The target was the UPAR/Ly6 domain-containing protein of Henosepilachna vigintioctopunctata.

Target sequence: MDSLPRNEFINVYVRNLRECAEVCQKCTSSNSNSNCKYGGLYREEDCPNGKKTCYRMSYTLNGEKVYQRGCNNDNFCNSQRQRSDIQVLQCYQCTEYFCNTGTLI

Starting nanobody, numbered sequentially along the chain: EVQLVESGGGLVQTGDSLRLSCAASGSNLDIRIMAWFRQAPGKQRELVARVNSGGRTYYADFAKVRFTISRDTAKQTVYLQMSSLRPEDTAVYYCAVSVGGRDYWGQGTQVTVSS

Predicted structure:
């Protein structure tokens, strides 16, 4: 028997392959005329290990709409939709370089 | 304070090419990000392309093949070369820059692509 199970080897390769964003846009704003709503002008965030998924989200908190973009894990949007203190309006995730630039509502 | 002047818009036919220009002027021109956005009638404004101070570019999916963003640092000018234009590219195109943590927008230039 080889020293490395095939399932573990394949799983390690799958975890390290191509579904990683190295860099995302980062911003937070509650101003509806903010460039965070439109994306594209904010600075790059180098994504830390374990947070190599870009996200963009709009949500309401206490009646106020908030726009947010950044790096997180691949379960971020699901976790945000389960929060009781906000209402998620949109949440998208992607793994390409700087991909979280789409306009939010 | 930064002022932006877009030019190069107009009416063209499907399949044509068009080059948009945006010249930035003002004091303290440490421009970190230069970008093009567009807004079609009845739609929200969307990013077309951006370029940072190091020359790294990003393109929206619809622009990746047909459009090229570039900047001329000596002229503080950003360009958008648009090729193989389609009627769905009809929009007001806006130049935008980021300087010192502030965003500046041009007034926009109309691009109309007839079938």

All structures and all shifts in binding described here were computed, and none was checked by experiment.

The first mutant, R50->T/N52->E in the binder's CDR2, scored below the starting design. The pair removed a positive charge and added a negative one. Neither the start nor the mutant could be placed reliably on the target, so no contact could account for the drop.

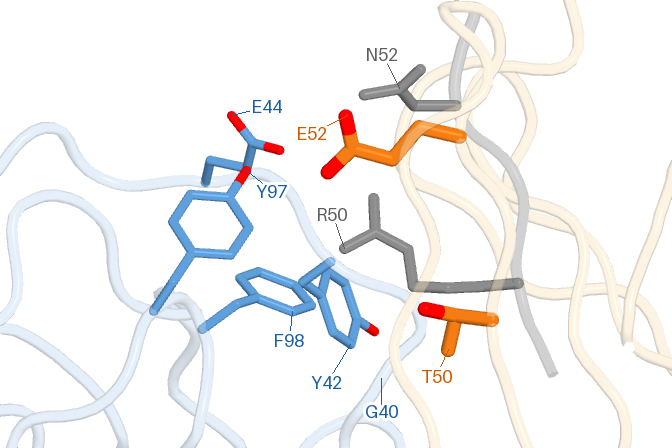
R50->T/N52->E is shown with old side chains in gray, new ones in orange, and target G40, Y42, E44, Y97 and F98 in blue. The close-ups each come from a single predicted structure, whose polar contacts are dashed; the description keeps to bonds found in a majority of the models.

A35->S/R56->W, in CDR1 and CDR2, also scored below the start. It added a small hydroxyl group and traded a charged side chain for a large aromatic one. The binding position remained uncertain, leaving the cause open.

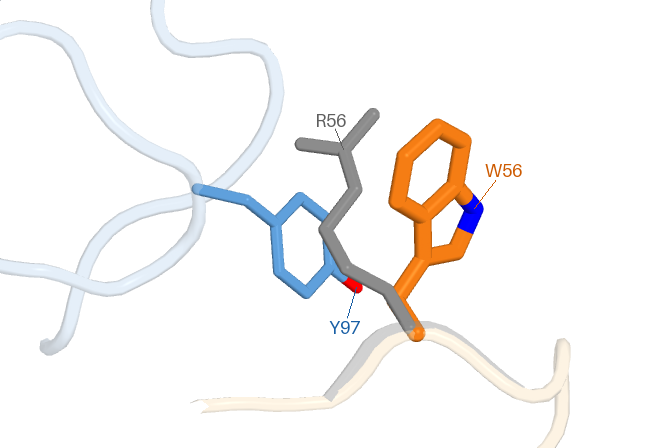
R56->W is shown near target Y97, with the old binder laid onto the new pose.

With G54->L in CDR2, the design scored about level with the start. Replacing a flexible glycine with a hydrophobic side chain did not settle the nanobody on the target, and the mutation was dropped.

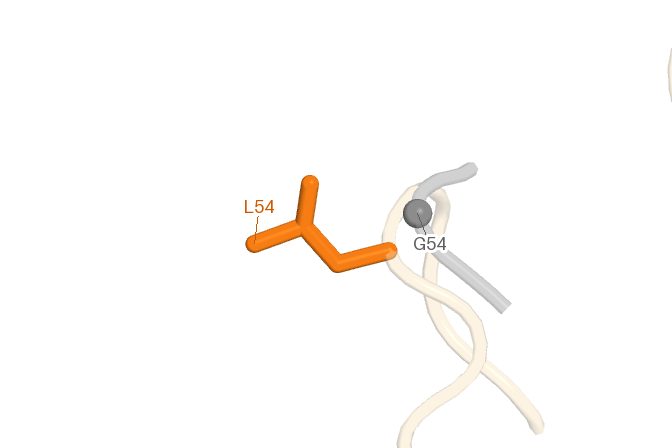
G54->L is shown in close-up, with no target residue near enough to draw.

Y58->V/D103->H, in CDR2 and CDR3, scored far above the start and became the best design so far. The model now gave a dependable arrangement of the two proteins. Binder V58 rested against target Y97 and F98, while binder H103 lay against target L41 and Y42 and hydrogen-bonded to the L41 backbone. A compact hydrophobic side chain plausibly suited the aromatic pair, and a neutral one the surface around the leucine. Because the mutations came together, neither could take the credit alone.

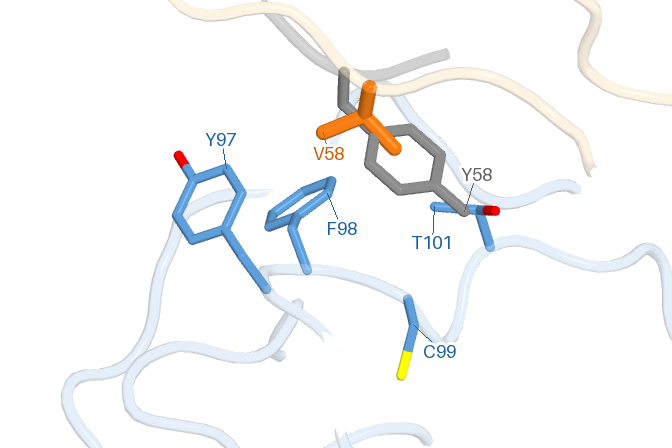
Y58->V is shown with target Y97, F98, C99 and T101.

Next came N52->Q/G101->E, in CDR2 and CDR3, which scored above the best design so far and was carried forward. Binder Q52 kept the asparagine's hydrogen bond to target E44, and position 101 made no lasting contact before or after. The differences lay nearby. Binder R50 gave up its salt bridge with target E44 and hydrogen-bonded to the backbone of target Y42, while binder R56 took up a salt bridge with E44 and a hydrogen bond to target Y97. This rearrangement may have helped, though it could not be assigned to either mutation.

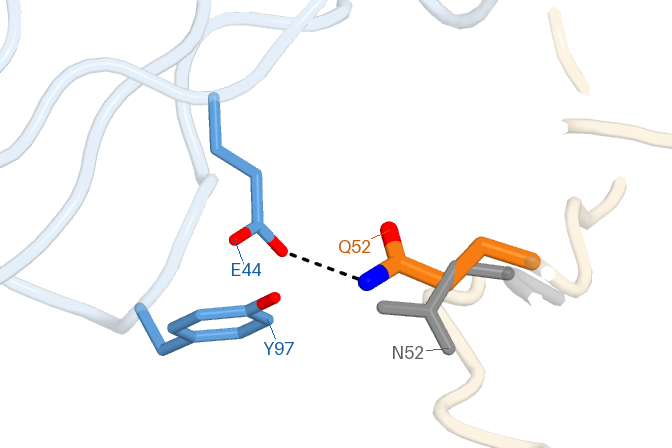
N52->Q is shown with target E44 and Y97.

A96->V, at the base of CDR3, scored far below the best design so far. Both alanine and valine touched target L41, but binder F37 in the framework lost its contact with target G39. The likely reading was that the space beside L41 was already full, so that two extra methyl groups disturbed the fit around them.

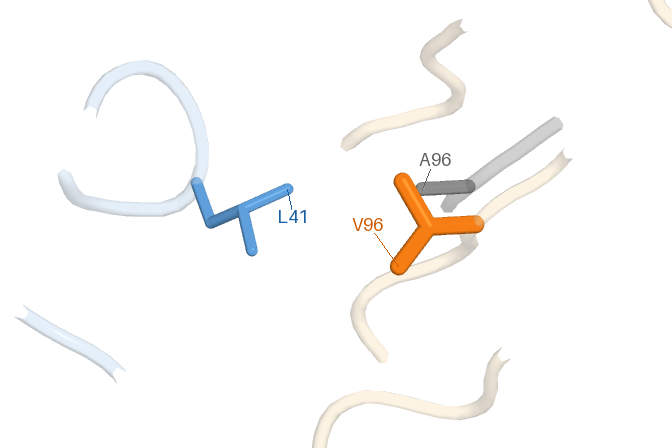
A96->V is shown beside target L41.

R50->V/V97->N, in CDR2 and CDR3, likewise scored far below the best design so far. Binder R50 had hydrogen-bonded to the backbone of target G40 and Y42 and leaned on G40 and F98. Valine, short and unable to donate a side-chain hydrogen bond, only grazed G40 and F98. Position 97 remained at the edge of target L41, while binder A35 and S98 replaced A96 and H103 against that leucine. Losing the arginine was a plausible cause, but the pair did not isolate it.

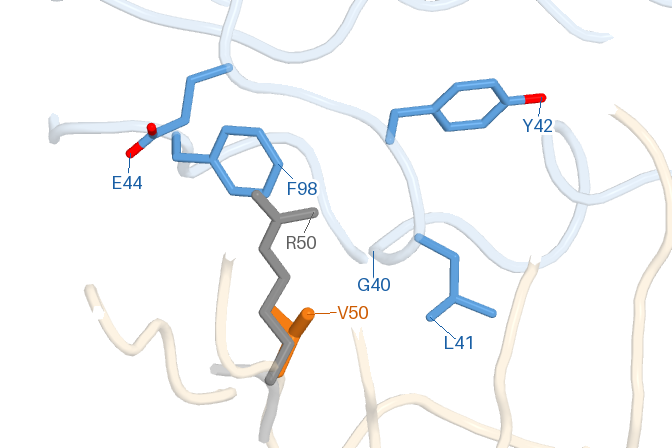
R50->V is shown with target G40, L41, Y42, E44 and F98.

The CDR2 mutant R56->S scored about the same as the best design so far and was not kept. Serine was too short to maintain the arginine's salt bridge with target E44 or its hydrogen bond and packing with target Y97, although binder Q52 moved closer to E44. Those bonds evidently counted for little, perhaps because water competes well for exposed polar groups.

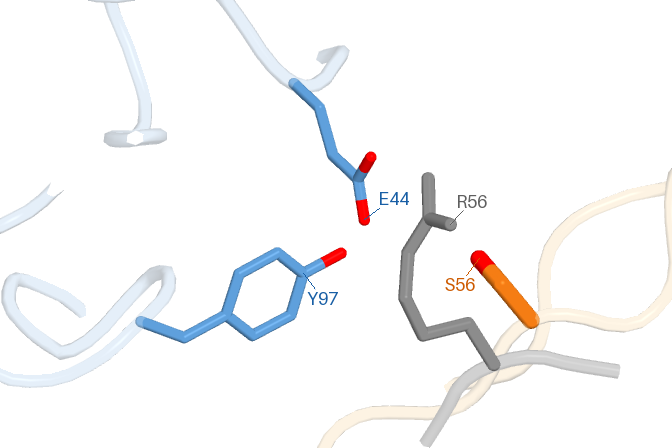
R56->S is shown with target E44 and Y97.

V58->R/H103->D, in CDR2 and CDR3, scored far below the best design so far. Binder R58 formed a salt bridge with target E96 in place of valine's contact with target Y97 and F98. Binder D103 still lay against target L41 and Y42 and bonded to their backbone, but binder L47 came away from target G40 and T101, and binder R50 lost its bond to G40. Putting charges at two sites next to hydrophobic residues probably cost more than the new polar bonds returned.

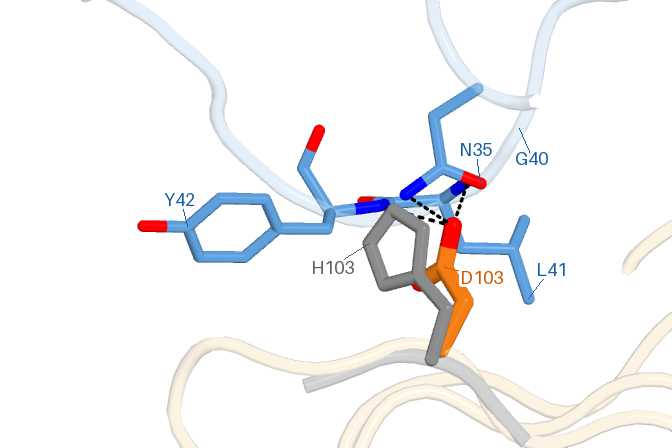
H103->D is shown with target N35, G40, L41 and Y42, with the old binder laid onto the new pose.

R50->K/V97->L, in CDR2 and CDR3, scored far below the best design so far, and the nanobody no longer had a well-defined position on the target. Lysine preserved the charge but lacked the broad guanidinium group with which arginine can bond to several backbone oxygens. Binder V97 had only brushed target L41, though a larger residue there could also have contributed.

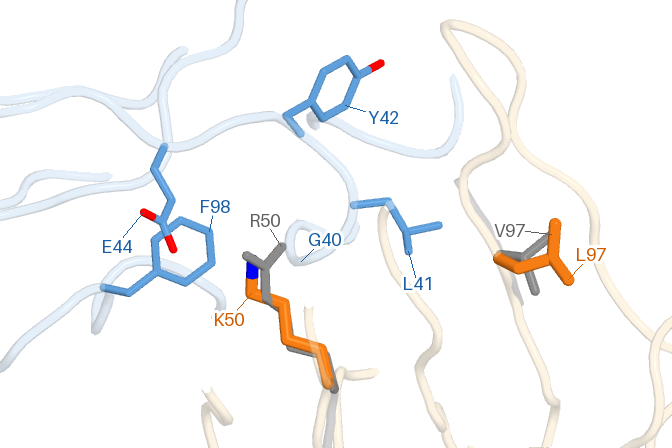
R50->K/V97->L is shown with target G40, L41, Y42, E44 and F98.

Another CDR2 and CDR3 pair, R50->L/A96->K, scored far below the best design so far as well. No reliable complex emerged. Leucine could not supply the hydrogen bonds to target G40 and Y42, and lysine put a long, charged chain where alanine had met target L41. Either might have been enough.

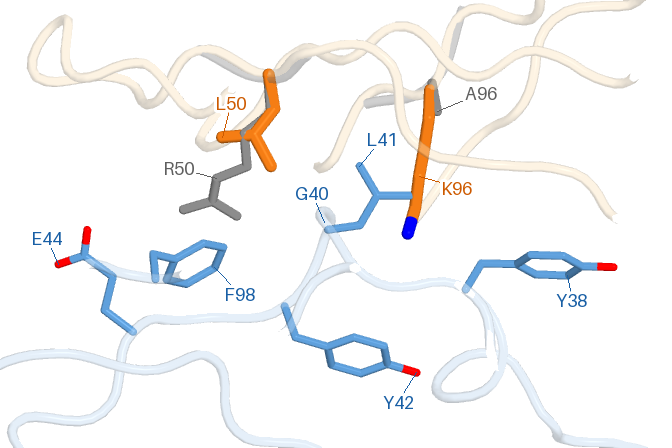
R50->L/A96->K is shown near target Y38, G40, L41, Y42, E44 and F98, with the mutant laid onto the earlier design's pose.

For A35->Y/A96->Q, in CDR1 and CDR3, the design scored far below the best so far and again lacked a trustworthy placement. Both binder alanines had bordered target L41, A96 closely and A35 loosely. Enlarging them together probably left the leucine no room.

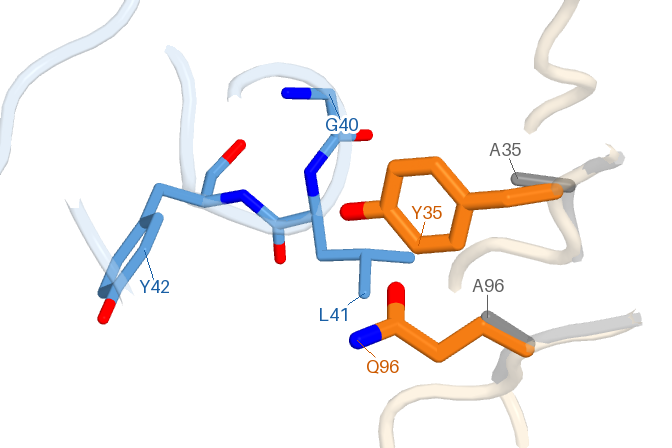
A35->Y/A96->Q is shown near target G40, L41 and Y42, with the mutant laid onto the earlier design's pose.

I33->V/Q52->D, in CDR1 and CDR2, scored on a par with the best design so far and was set aside. Binder V33 largely lost isoleucine's contact with target L41 and Y42. Binder D52 put a negative charge near target E44 where there had been a hydrogen bond, and binder R56 lost its bonds to target E44 and Y97. Meanwhile binder R32 bonded to the L41 backbone and binder E101 met target R43. These gains may have offset the losses, or the lost contacts may have mattered little.

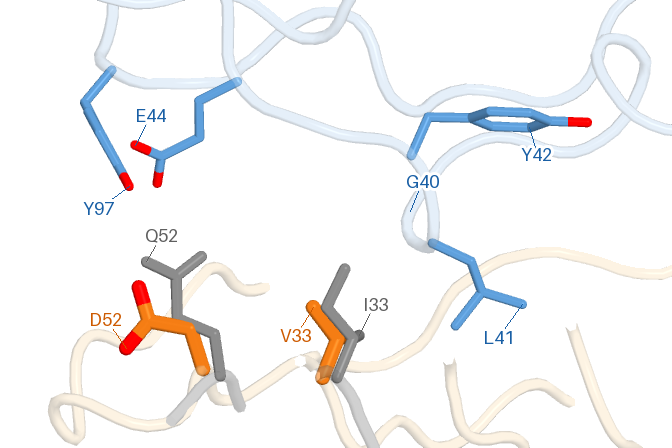
I33->V/Q52->D is shown with target G40, L41, Y42, E44 and Y97.

On its own, R50->H in CDR2 scored far below the best design so far. Histidine retained the hydrogen bond to the backbone of target G40 and the contact with target F98, but no longer bonded to target Y42. Binder R32 gained a bond to the backbone of target L41, and binder R56 lost its salt bridge, which had earlier proved dispensable. This single mutation tied a large loss to position 50, suggesting that the site needed arginine's combination of reach, charge and hydrogen-bond donors.

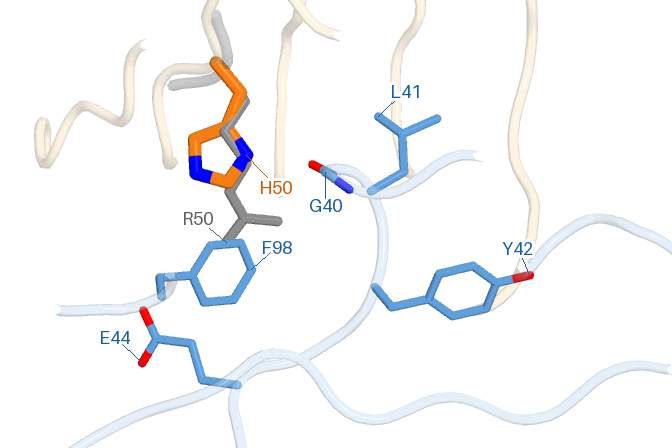
R50->H is shown with target G40, L41, Y42, E44 and F98.

I33->M/H103->F, in CDR1 and CDR3, scored far below the best design so far, with no dependable binding arrangement. Both original side chains had lain against target L41 and Y42. The replacements were hydrophobic but differently shaped, and phenylalanine could not make histidine's hydrogen bond. Hydrophobicity alone apparently did not satisfy this surface.

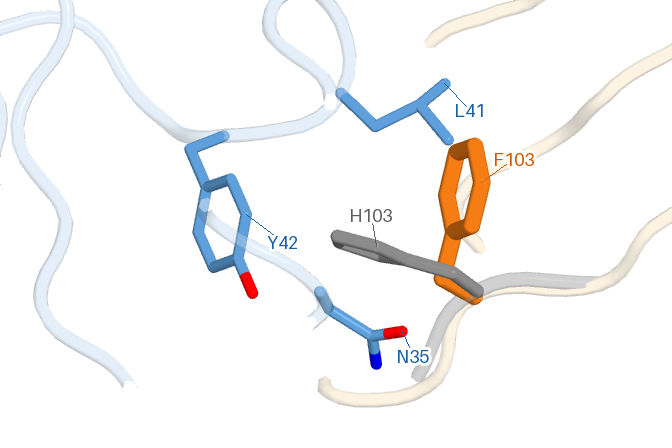
H103->F is shown near target N35, L41 and Y42, with the mutant laid onto the earlier design's pose.

R32->P in CDR1 scored above the best design so far and took its place. Neither residue held a steady contact with the target, and the only gain was binder Q52 settling against target E44. The contacts did not explain the result. Proline restricts the backbone, so it may have steadied the loop carrying binder I33.

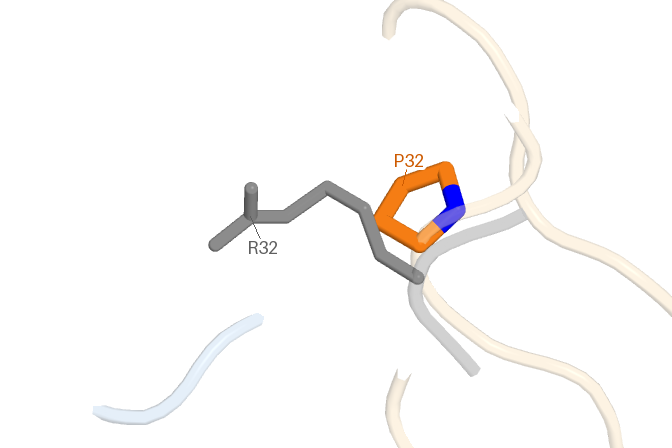
R32->P is shown in close-up, with no target residue within drawing range.

The CDR3 mutant H103->V scored above that proline design and became the best so far. Histidine had by then been resting on target N35, L41 and Y42. Valine lay against target N33, S34, N35 and L41, and its backbone formed hydrogen bonds with N33. Binder S98 gained a hydrogen bond to target N35, binder R50 regained its salt bridge with target E44, and binder F37 shifted from target G39 to Y38. Binder L47 and Q52 lost their packing on target G40 and E44, respectively. The smaller side chain seemed to let CDR3 draw close enough to pair with the target loop.

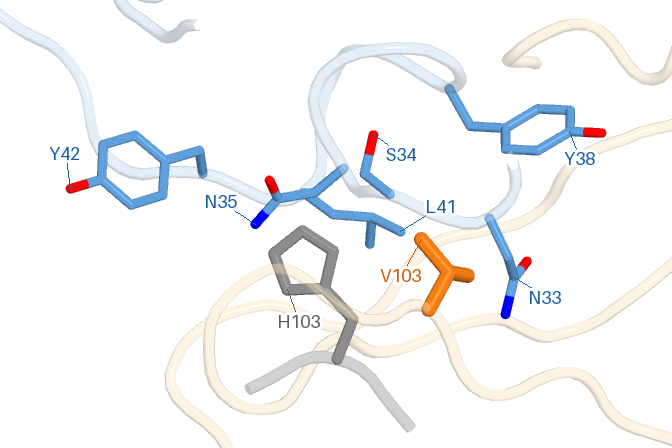
H103->V is shown with target N33, S34, N35, Y38, L41 and Y42.

A35->T/V103->I, in CDR1 and CDR3, scored far below the best design so far. Binder T35 pressed on target L41, which alanine had only skimmed. Binder I103 kept its contact with target N35 and L41 but lost N33 and S34, including the backbone bonds. Binder S98 also parted from N35, and binder I33 from L41. The added bulk at one or both sites probably pushed the loops apart.

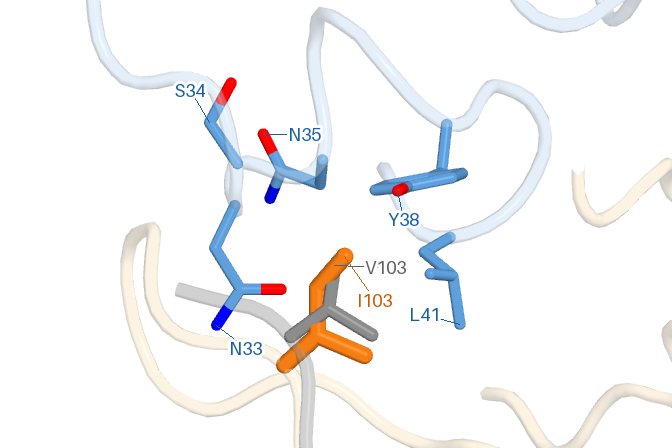
V103->I is shown with target N33, S34, N35, Y38 and L41.

A35->Y alone, in CDR1, scored far below the best design so far and left the complex undefined. The alanine's light contact with target L41 might have looked like a gap to fill, but an aromatic ring was apparently much more than the space could hold.

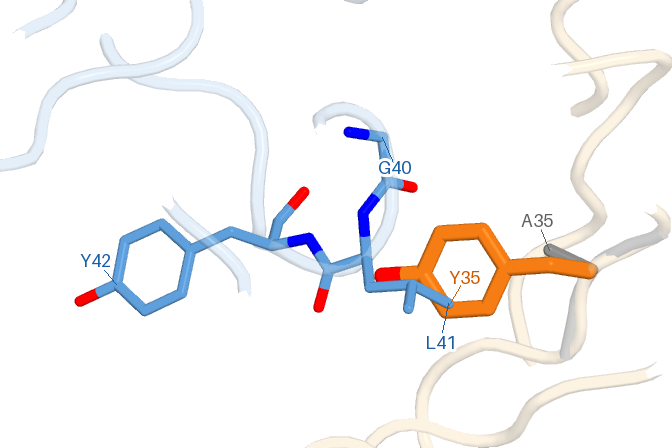
A35->Y is shown near target G40, L41 and Y42, with the mutant laid onto the earlier design's pose.

The best design overall carried R32->P/N52->Q/Y58->V/G101->E/D103->V. It scored far above the start, and its interface was predicted with confidence.

Final nanobody: EVQLVESGGGLVQTGDSLRLSCAASGSNLDIPIMAWFRQAPGKQRELVARVQSGGRTVYADFAKVRFTISRDTAKQTVYLQMSSLRPEDTAVYYCAVSVGERVYWGQGTQVTVSS

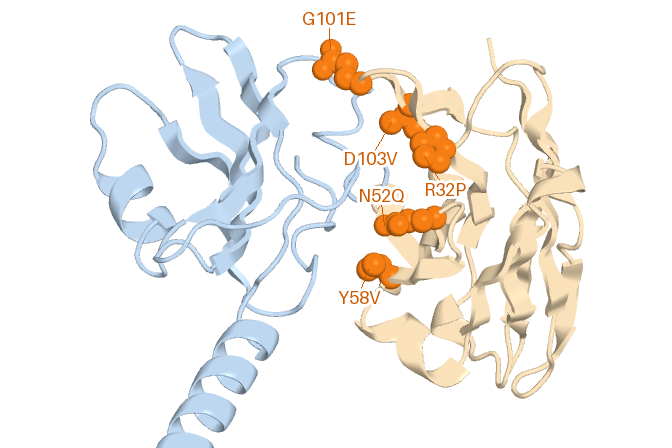
The whole final complex is shown with the target in pale blue, the binder in pale orange, and the side chains that differ from the start as orange spheres.

The predictions favored a binder that enclosed target L41 without crowding it. Binder I33, F37, A96, S98 and V103 surrounded that leucine, and alanine was preferred at both 35 and 96. Arginine at binder position 50 was favored over every substitute tried, bonding to the backbone of target G40 and Y42, pairing with E44 and resting on F98. A compact valine at 58 accompanied it on F98, although that choice was never tested alone.

In CDR3, the predictions favored valine at 103, with binder S98, G100, E101 and V103 lying along the target loop from N33 to N35. Proline was favored at 32, outside the direct contacts. Framework residues, including binder Q44, R45, E46, L47 and W105, extended the modelled interface but were never varied. The polar contacts of binder positions 52 and 56 appeared more negotiable. What the predictions disfavored was replacing R50, adding bulk around target L41, and placing charges at binder positions 58 and 103 together, even when a new salt bridge resulted.